# An antibody Fv against a Brassica Copia-like N-terminal domain

The binder covered a mostly helical surface, edged by loops, on the retrotransposon Copia-like N-terminal domain-containing protein of Brassica oleracea var. oleracea. All structures and binding effects described here were computed rather than measured.

Target sequence: MANIEKLQFPALKITGESYIGWVTNVKPYIVMKKITETVKIGNKSSPEHIAEAIIFLKKHLDENLTHDYARVEDSAELWQTLKERFDNQREVNLPHAL

Starting Fv: VH: EVQLVESGGGLIQPGGSLRLSCAASGLTFSDYIFSWVRQAPGKGLEWVSVIYPDGTTDYADSVKGRFTISRDNSKNTLYLQMNSLRAEDTAVYYCARSNWAFHSWGQGTLVTVSS VL: DIQMTQSPSSLSASVGDRVTITCQASQDILDWLNWYQQKPGKAPKLLIYDATNLQTGVPSRFSGSGSGTDFTFTISSLQPEDIATYYCQQVESPEPTFGQGTRLEIK

Modelled complex:
């Protein structure tokens, strides 16, 4: 059973309300894949690890976001850009009780 | 409400085997990441193992090769098979829902390994 | 392997005091650090995730700050029910590690 053959959780929607749920599901998988350096600005990750991160992150974006970021090839840039765009709702987007 | 209940702890001699269970309710079990965490008497917390929804597992170096985490989604139950037990494995063992932060914990089950 | 060092290992304080516990990581862990409270005989309870976010139902007197390697946990006005051991936990690496714990007592 391959780890990423199927979408494991809902894709991030362009409307942004799903960001907290999305990011809390994405983080454990990038940790499991041992590619967390690829989302740190200024990292020296191999092209292979960066590609793995990019594919995984983009696979979990909705169609509109995928088009918006189609030309982004730096995983740290993508990560930070999504955070800046969508994590501005931290005060109202606390995790649910589950 | 999420509930996790561990069982299967007890007294065992070094070299023995024991299987812990963690029964889960109040959640869609197959969607979640689960971990085992242990705490030796009077000591701090030590992560032991994790299992992901797709069946991927990982282990702390101290237990790798001796412990096996597994899940049975049809029974909403998490397992830890512990083989070749050593005195230093003596601890309270907790199961936890660990998708990122460890949000829900069981009450723990005590495993004592002594001659 | 990422080492988490908590300071102090124990402390005593009076009801109403501001209590501060620090946690230092051996390498950059972003803000991927959680804080837990454990009362005697009980399982740990999540208080704060990702360094600063209060878990639902946790009183506002608890707070966290920091990023990178240096993190701080604060109780703004200590209450009797806050007697516990507190643990930080990094989740940046595949093997999450806990600090050694800080035991908090009331004078």
């Amino acid at each position: 059973m391959a780890n990423i053959e199927k979408l494991q959780f809902p894709a991030l929607k362009i409307t942004g309300e799903s960001y907290i749920g999305w990011v809390t599901n994405v983080k454990p998988y990038i940790v499991m894949k041992k590619i967390t350096e690829t989302v740190k600005i200024g990292n020296k990750s191999s092209p292979e690890h960066i590609a793995e991160a990019i594919i995984f992150l983009k696979k979990h974006l909705d169609e509109n976001l995928t088009h918006d970021y189609a030309r982004v090839e730096d995983s740290a840039e993508l990560w930070q850009t999504l955070k800046e765009r969508f994590d501005n709702q931290r005060e109202v987007n606390l995790p649910h009780a589950l | 409400e999420v509930q996790l209940v561990e069982s299967g702890g007890g007294l065992i001699q070094p070299g023995g085997s024991l299987r812990l269970s963690c029964a889960a309710s109040g959640l869609t079990f197959s969607d979640y990441i689960f971990s085992w965490v242990r705490q030796a008497p009077g000591k701090g917390l030590e992560w032991v193992s994790v299992i992901y929804p797709d069946g991927t597992t990982d282990y702390a170096d101290s237990v790798k090769g001796r412990f096996t985490i597994s899940r049975d989604n049809s029974k909403n139950t998490l397992y830890l098979q512990m083989n070749s037990l050593r005195a230093e494995d003596t601890a309270v063992y907790y199961c936890a829902r660990s998708n990122w932060a460890f949000h829900s914990w069981g009450q723990g089950t005590l495993v004592t390994v002594s001659s | 392997d990422i080492q988490m060092t908590q300071s102090p290992s124990s402390l005593s304080a009076s009801v109403g005091d501001r209590v501060t516990i620090t946690c230092q990581a051996s390498q950059d862990i972003l803000d991927w650090l959680n804080w837990y409270q454990q009362k005697p005989g009980k399982a740990p309870k999540l208080l704060i995730y990702d360094a600063t976010n209060l878990q639902t139902g946790v009183p506002s007197r608890f707070s966290g700050s920091g990023s990178g390697t240096d993190f701080t946990f604060t109780i703004s006005s200590l209450q009797p029910e806050d007697i516990a051991t507190y643990y930080c936990q990094q989740v940046e690496s595949p093997e999450p590690t806990f600090g050694q714990g800080t035991r908090l007592e009331i004078k």

Binder residues carry the prefix H: (heavy chain) or L: (light chain), and target residues have none. Numbering is sequential along each chain. Each step was made on, and compared with, the parent sequence, meaning the best design up to that point.

Step 1. Given L:Asp50Ala, the model expected diminished binding. In CDR-L2, L:Asp50 had formed a salt bridge with Lys27, which alanine cannot do. No reliable pose emerged for the variant, suggesting that this charge pair helped to position the Fv. The parent sequence was kept.

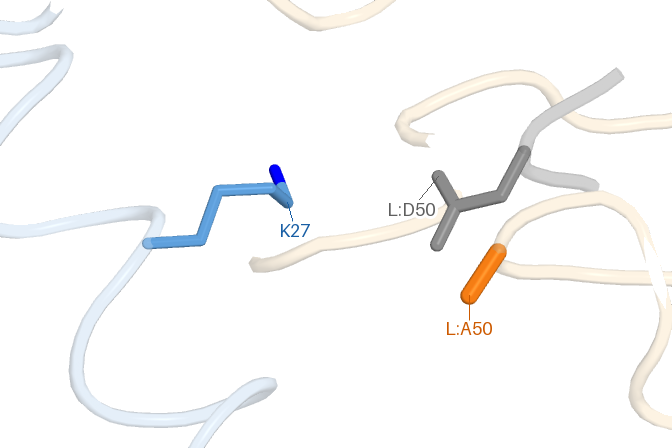
L:Asp50Ala beside Lys27, with the old side chain in gray, the new one in orange and the target in blue. Dashes in these pictures mark polar contacts in a single prediction; the description keeps to bonds found in a majority of the models.

Step 2. Bearing L:Asp28Ser/L:Ser93Asn, the binder was predicted to bind far less strongly. L:Asp28 in CDR-L1 had made a backbone hydrogen bond to Lys40, while L:Ser93 in CDR-L3 had only grazed Val31. The variant could not be placed with confidence, and neither mutation could be blamed individually. Both were dropped.

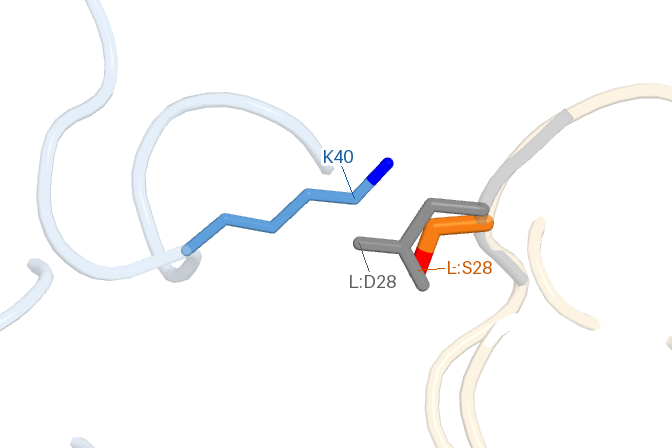
L:Asp28Ser near Lys40, with the variant laid onto the earlier design's pose.

Step 3. H:Tyr52Val/L:Leu30Phe/L:Asp50Lys greatly impaired predicted binding. H:Tyr52 in CDR-H2 had rested against Met32, and L:Leu30 in CDR-L1 against Lys40. Reversing the charge at L:50 plausibly turned attraction to Lys27 into repulsion, but the model gave no dependable complex in which to check this. The set was discarded.

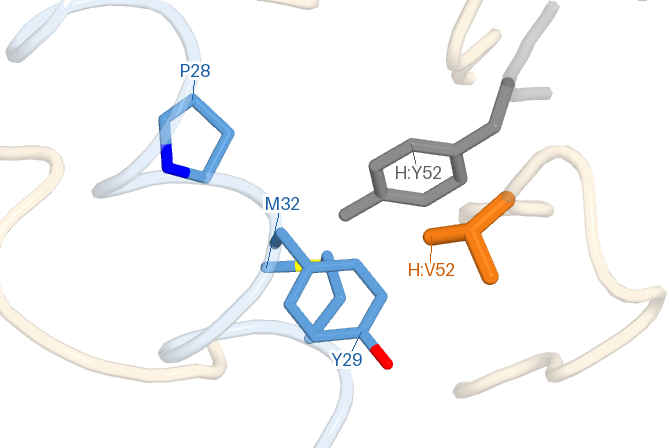
H:Tyr52Val with Pro28, Tyr29 and Met32.

Step 4. The binder was changed by L:Pro94Tyr, with essentially no net effect on computed binding. The CDR-L3 proline had lain against Val31 and Lys34, whereas tyrosine contacted only Lys34. The larger ring offered no evident advantage, so proline stayed.

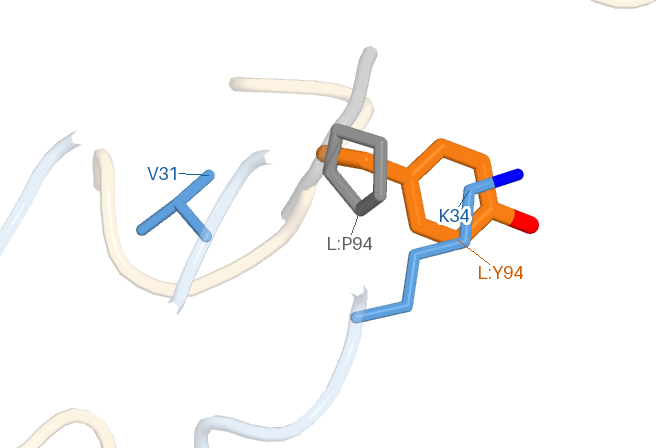
L:Pro94Tyr with Val31 and Lys34.

Step 5. In the L:Trp32Phe/L:Asn53Tyr variant, the predicted hold on the target was stronger. In CDR-L1, phenylalanine kept the tryptophan's contacts with Lys27, Ile30, Val31 and Trp79, giving up Thr36. In CDR-L2, asparagine's hydrogen bond to Arg90 was replaced by tyrosine packing against Ile20 and hydrogen bonding to Asp87, a good use of a ring with a polar tip. L:Asp31 gained a salt bridge with Lys27, and H:Trp100 exchanged Lys27 for Thr24, while H:Ile33 and H:Thr56 lost their packing. Either mutation might have driven the gain, and the pair became the parent sequence.

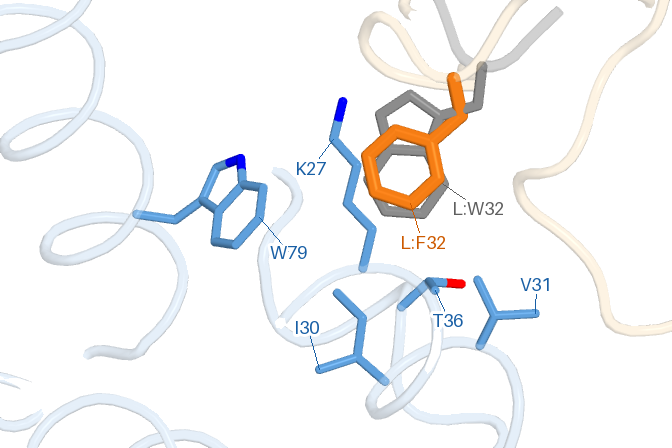
L:Trp32Phe among Lys27, Ile30, Val31, Thr36 and Trp79.

Step 6. Given L:Leu30Ile/L:Tyr49Arg/L:Ser93Gly, the model expected sharply diminished binding. Isoleucine still lay against Lys40, but glycine lost the faint contact with Val31. Framework residue L:Tyr49 had hydrogen bonded to the target's His96, whereas arginine merely brushed Ile20 and Thr24. H:Trp100 regained Lys27. Losing the tyrosine may have mattered, though the contacts did not fully explain so large a fall. None was retained.

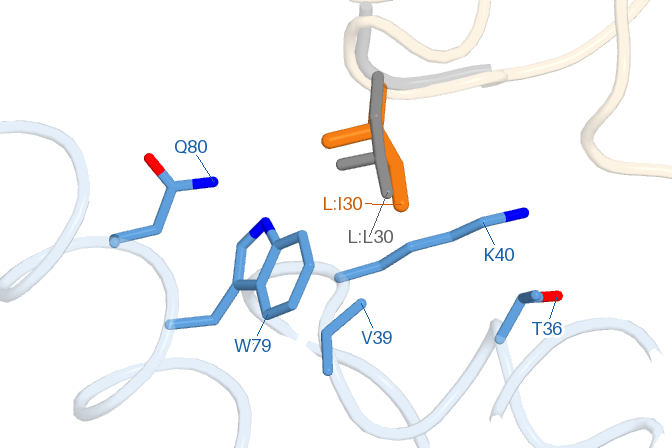
L:Leu30Ile with Thr36, Val39, Lys40, Trp79 and Gln80.

Step 7. Bearing L:Asp28Gly, the binder bound less strongly in the prediction. The backbone hydrogen bond to Lys40 survived, but packing against that lysine disappeared, as did the contact of H:Trp100 with Pro28. The aspartate side chain therefore seemed to contribute something, perhaps a favorable charge or a steadier loop, and it was kept.

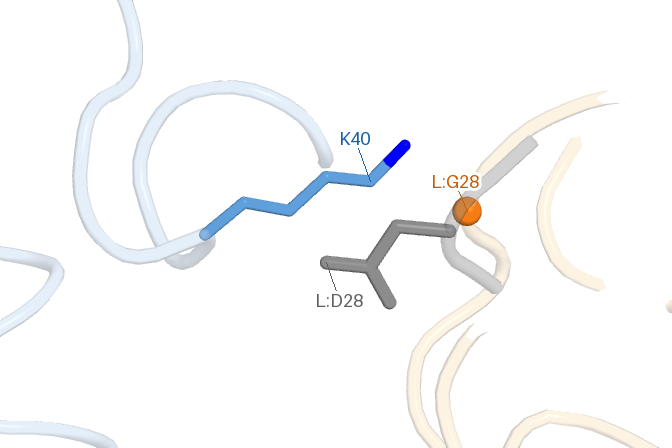
L:Asp28Gly beside Lys40.

Step 8. H:Ile33Phe left modelled binding about where it was. In CDR-H1, phenylalanine settled against Pro28, which isoleucine had only skimmed. Aromatic rings often pack well on proline, but this closer contact brought no clear benefit and was not adopted.

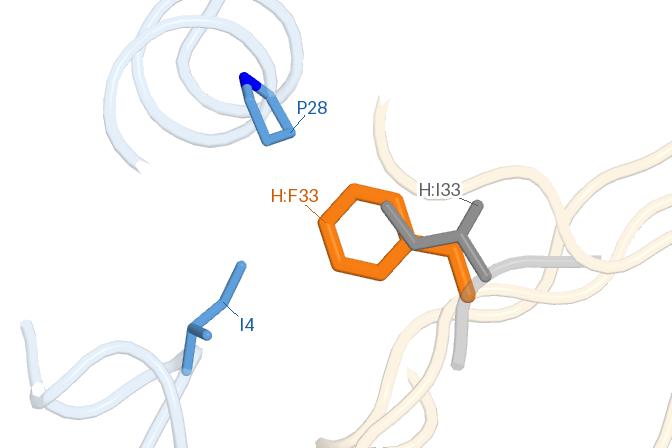
H:Ile33Phe with Ile4 and Pro28.

Step 9. The binder was changed by H:Tyr52Phe/L:Thr52Glu/L:Pro94Leu, and predicted impairment followed. Phenylalanine preserved the Met32 contact, and leucine added Val31 to proline's contact with Lys34. In CDR-L2, a threonine that had scarcely reached Arg90 became a glutamate close to Asp87. Repulsion between these acids was a plausible cause, although L:Asp31 no longer sat near Asp87. The parent sequence stood.

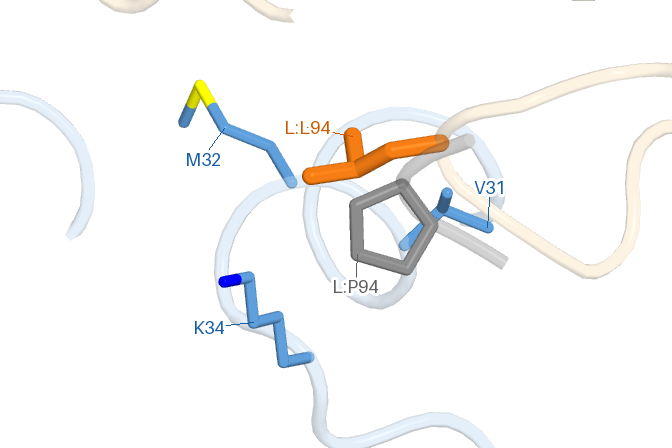
L:Pro94Leu with Val31, Met32 and Lys34.

Step 10. In the L:Asp31Ser/L:Tyr53His variant, the computed hold on the target was weaker. Serine escaped the like charge of Asp87 but gave up the CDR-L1 aspartate's salt bridges with Lys27 and Lys83. Histidine stayed against Ile20 without tyrosine's hydrogen bond to Asp87. The pose shifted, bringing L:Tyr49 onto Thr24 and taking H:Trp100 off Pro28. The lost polar bonds probably outweighed any relief, and the pair was set aside.

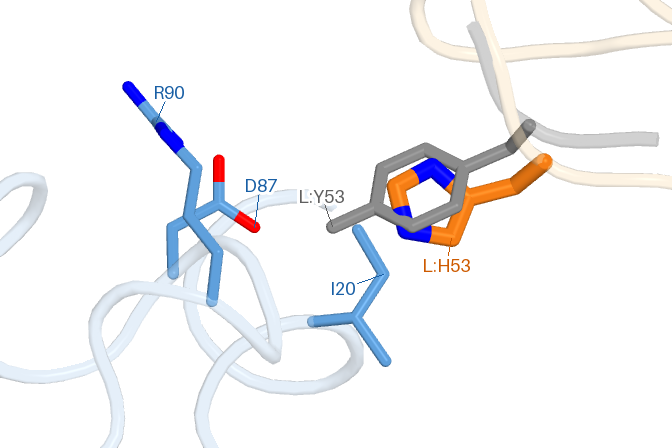
L:Tyr53His with Ile20, Asp87 and Arg90.

Step 11. Given L:Asp50Gly/L:Tyr53Phe, the model expected much poorer binding. These mutations removed both the carboxylate that had paired with Lys27 and the hydroxyl available to Asp87. No trustworthy pose was found, consistent with CDR-L2 needing at least one of these polar groups. Neither mutation was carried forward.

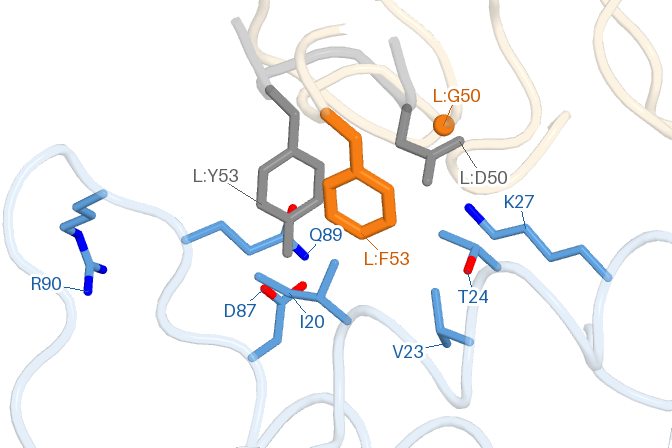
L:Asp50Gly/L:Tyr53Phe with nearby target residues, including Ile20, Lys27 and Asp87.

Step 12. Bearing L:Glu92Trp, the binder was predicted to bind more strongly. The CDR-L3 glutamate had contacted Thr36 and formed a salt bridge with Lys40, but sat close to the acidic Glu37. Tryptophan spread across Thr36, Glu37, Val39 and Lys40, with a backbone hydrogen bond to Thr36 and a hydrogen bond to Glu37. L:Leu30 also reached Val39, and L:Tyr49 reached Thr24. Broader packing and relief of repulsion apparently outweighed the lost salt bridge. This variant became the parent sequence.

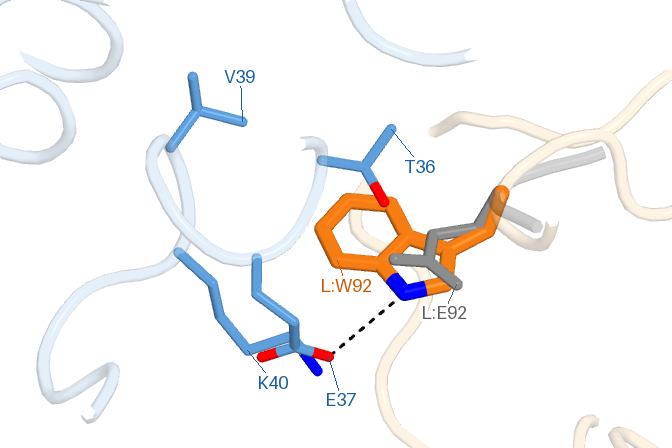
L:Glu92Trp with Thr36, Glu37, Val39 and Lys40.

Step 13. H:Asp31Tyr/L:Leu30Met/L:Asp50Leu impaired predicted binding. In CDR-H1, tyrosine lost the aspartate's marginal contact with Leu7. Methionine added Lys40 to the Val39 contact, while L:Trp92 let go of Val39 and L:Tyr53 gained a hydrogen bond to the Gln89 backbone. Leucine at L:50 lay against Val23 and Lys27 but could form no salt bridge, again suggesting that the charge mattered. The set was rejected.

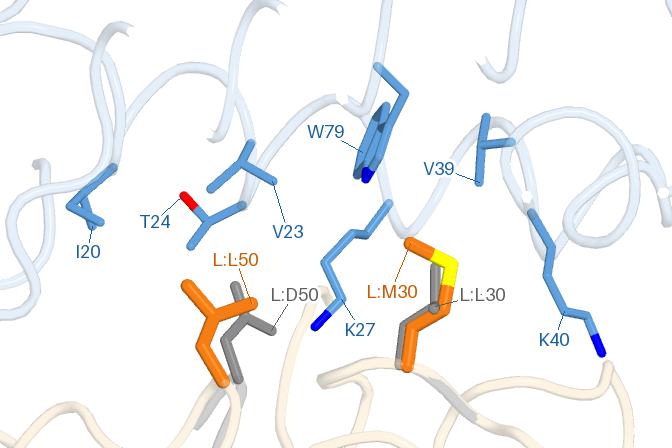
L:Leu30Met/L:Asp50Leu with nearby target residues, including Val23, Lys27, Val39 and Lys40.

Step 14. The binder was changed by H:Thr56Trp/H:Trp100Gly/H:His103Phe, and predicted enhancement followed. H:Trp56 in CDR-H2 packed against Met32 and H:Phe103 in CDR-H3 against Thr24, where neither predecessor had made a lasting contact. Glycine, also in CDR-H3, largely gave up tryptophan's contacts with Thr24 and Pro28. The pose shifted, and H:Ile33 and H:Tyr52 closed onto Pro28, the tyrosine also hydrogen bonding to its backbone. H:Asp58 lost a salt bridge with Lys34, L:Phe32 left Trp79, and L:Asp31 moved clear of Asp87. Removing the bulky ring may have let its neighbors approach, but no mutation was tested alone. All three entered the parent sequence.

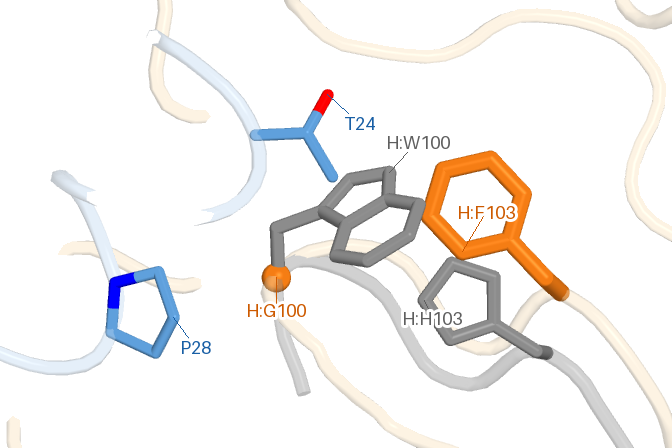
H:Trp100Gly/H:His103Phe with Thr24 and Pro28.

Step 15. In the H:Asp54Met/L:Tyr49Asp/L:Ser93His variant, the modelled hold on the target was weaker. Methionine in CDR-H2 turned a glancing contact with Met32 into packing, and histidine, like serine, hardly reached Val31. L:Phe32 regained Trp79, and L:Trp92 hydrogen bonded to Thr36. However, aspartate at L:49 lost tyrosine's contact with Ile20, and neighboring L:Asp50 no longer packed against Lys27. Placing a charge by this hydrophobic spot may have been the cost. The parent sequence was kept.

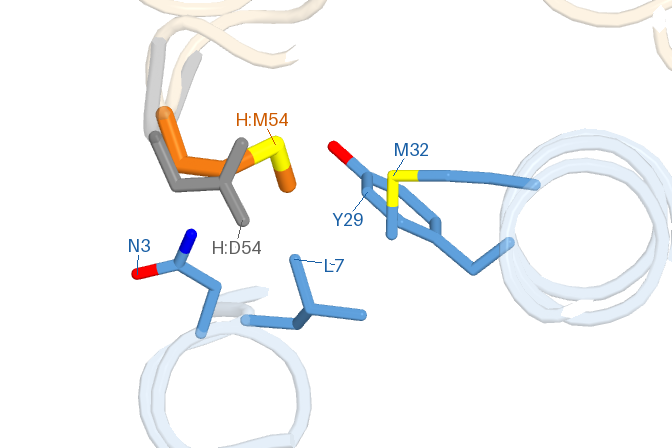
H:Asp54Met with Asn3, Leu7, Tyr29 and Met32.

The best design overall came from step 14 and carried H:Thr56Trp/H:Trp100Gly/H:His103Phe and L:Trp32Phe/L:Asn53Tyr/L:Glu92Trp. Its predicted binding was far better than that of the starting Fv, and its interface was modelled with confidence.

Final Fv: VH: EVQLVESGGGLIQPGGSLRLSCAASGLTFSDYIFSWVRQAPGKGLEWVSVIYPDGWTDYADSVKGRFTISRDNSKNTLYLQMNSLRAEDTAVYYCARSNGAFFSWGQGTLVTVSS VL: DIQMTQSPSSLSASVGDRVTITCQASQDILDFLNWYQQKPGKAPKLLIYDATYLQTGVPSRFSGSGSGTDFTFTISSLQPEDIATYYCQQVWSPEPTFGQGTRLEIK

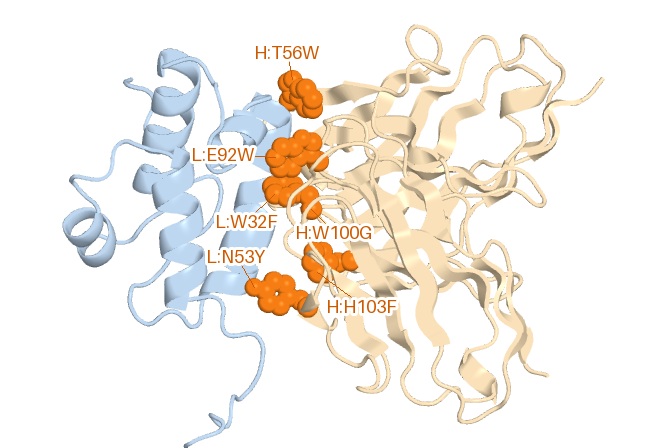
The whole final complex, with the target in pale blue, the binder in pale orange and side chains that differ from the start as orange spheres.

The predictions favored acidic side chains facing the target's lysines: L:Asp50 at Lys27, L:Asp31 at Lys27 and Lys83, and L:Asp28 beside Lys40. Around these they favored aromatic packing, most clearly L:Trp92 over Thr36, Glu37 and Lys40. L:Phe32 covered Lys27 and Val31, and L:Tyr49 and L:Tyr53 covered Ile20, the latter also bonding to Asp87. On the heavy chain, the preferred combination put H:Tyr52 on Pro28, Tyr29 and Met32, H:Trp56 on Met32 and H:Phe103 on Thr24, with glycine at H:100.

The predictions argued against removing the charge at L:50 and, less directly, against placing acids near Glu37 or Asp87 or replacing the tyrosines at L:49 and L:53. Extra bulk alone, at H:33 or L:94, brought no computed gain.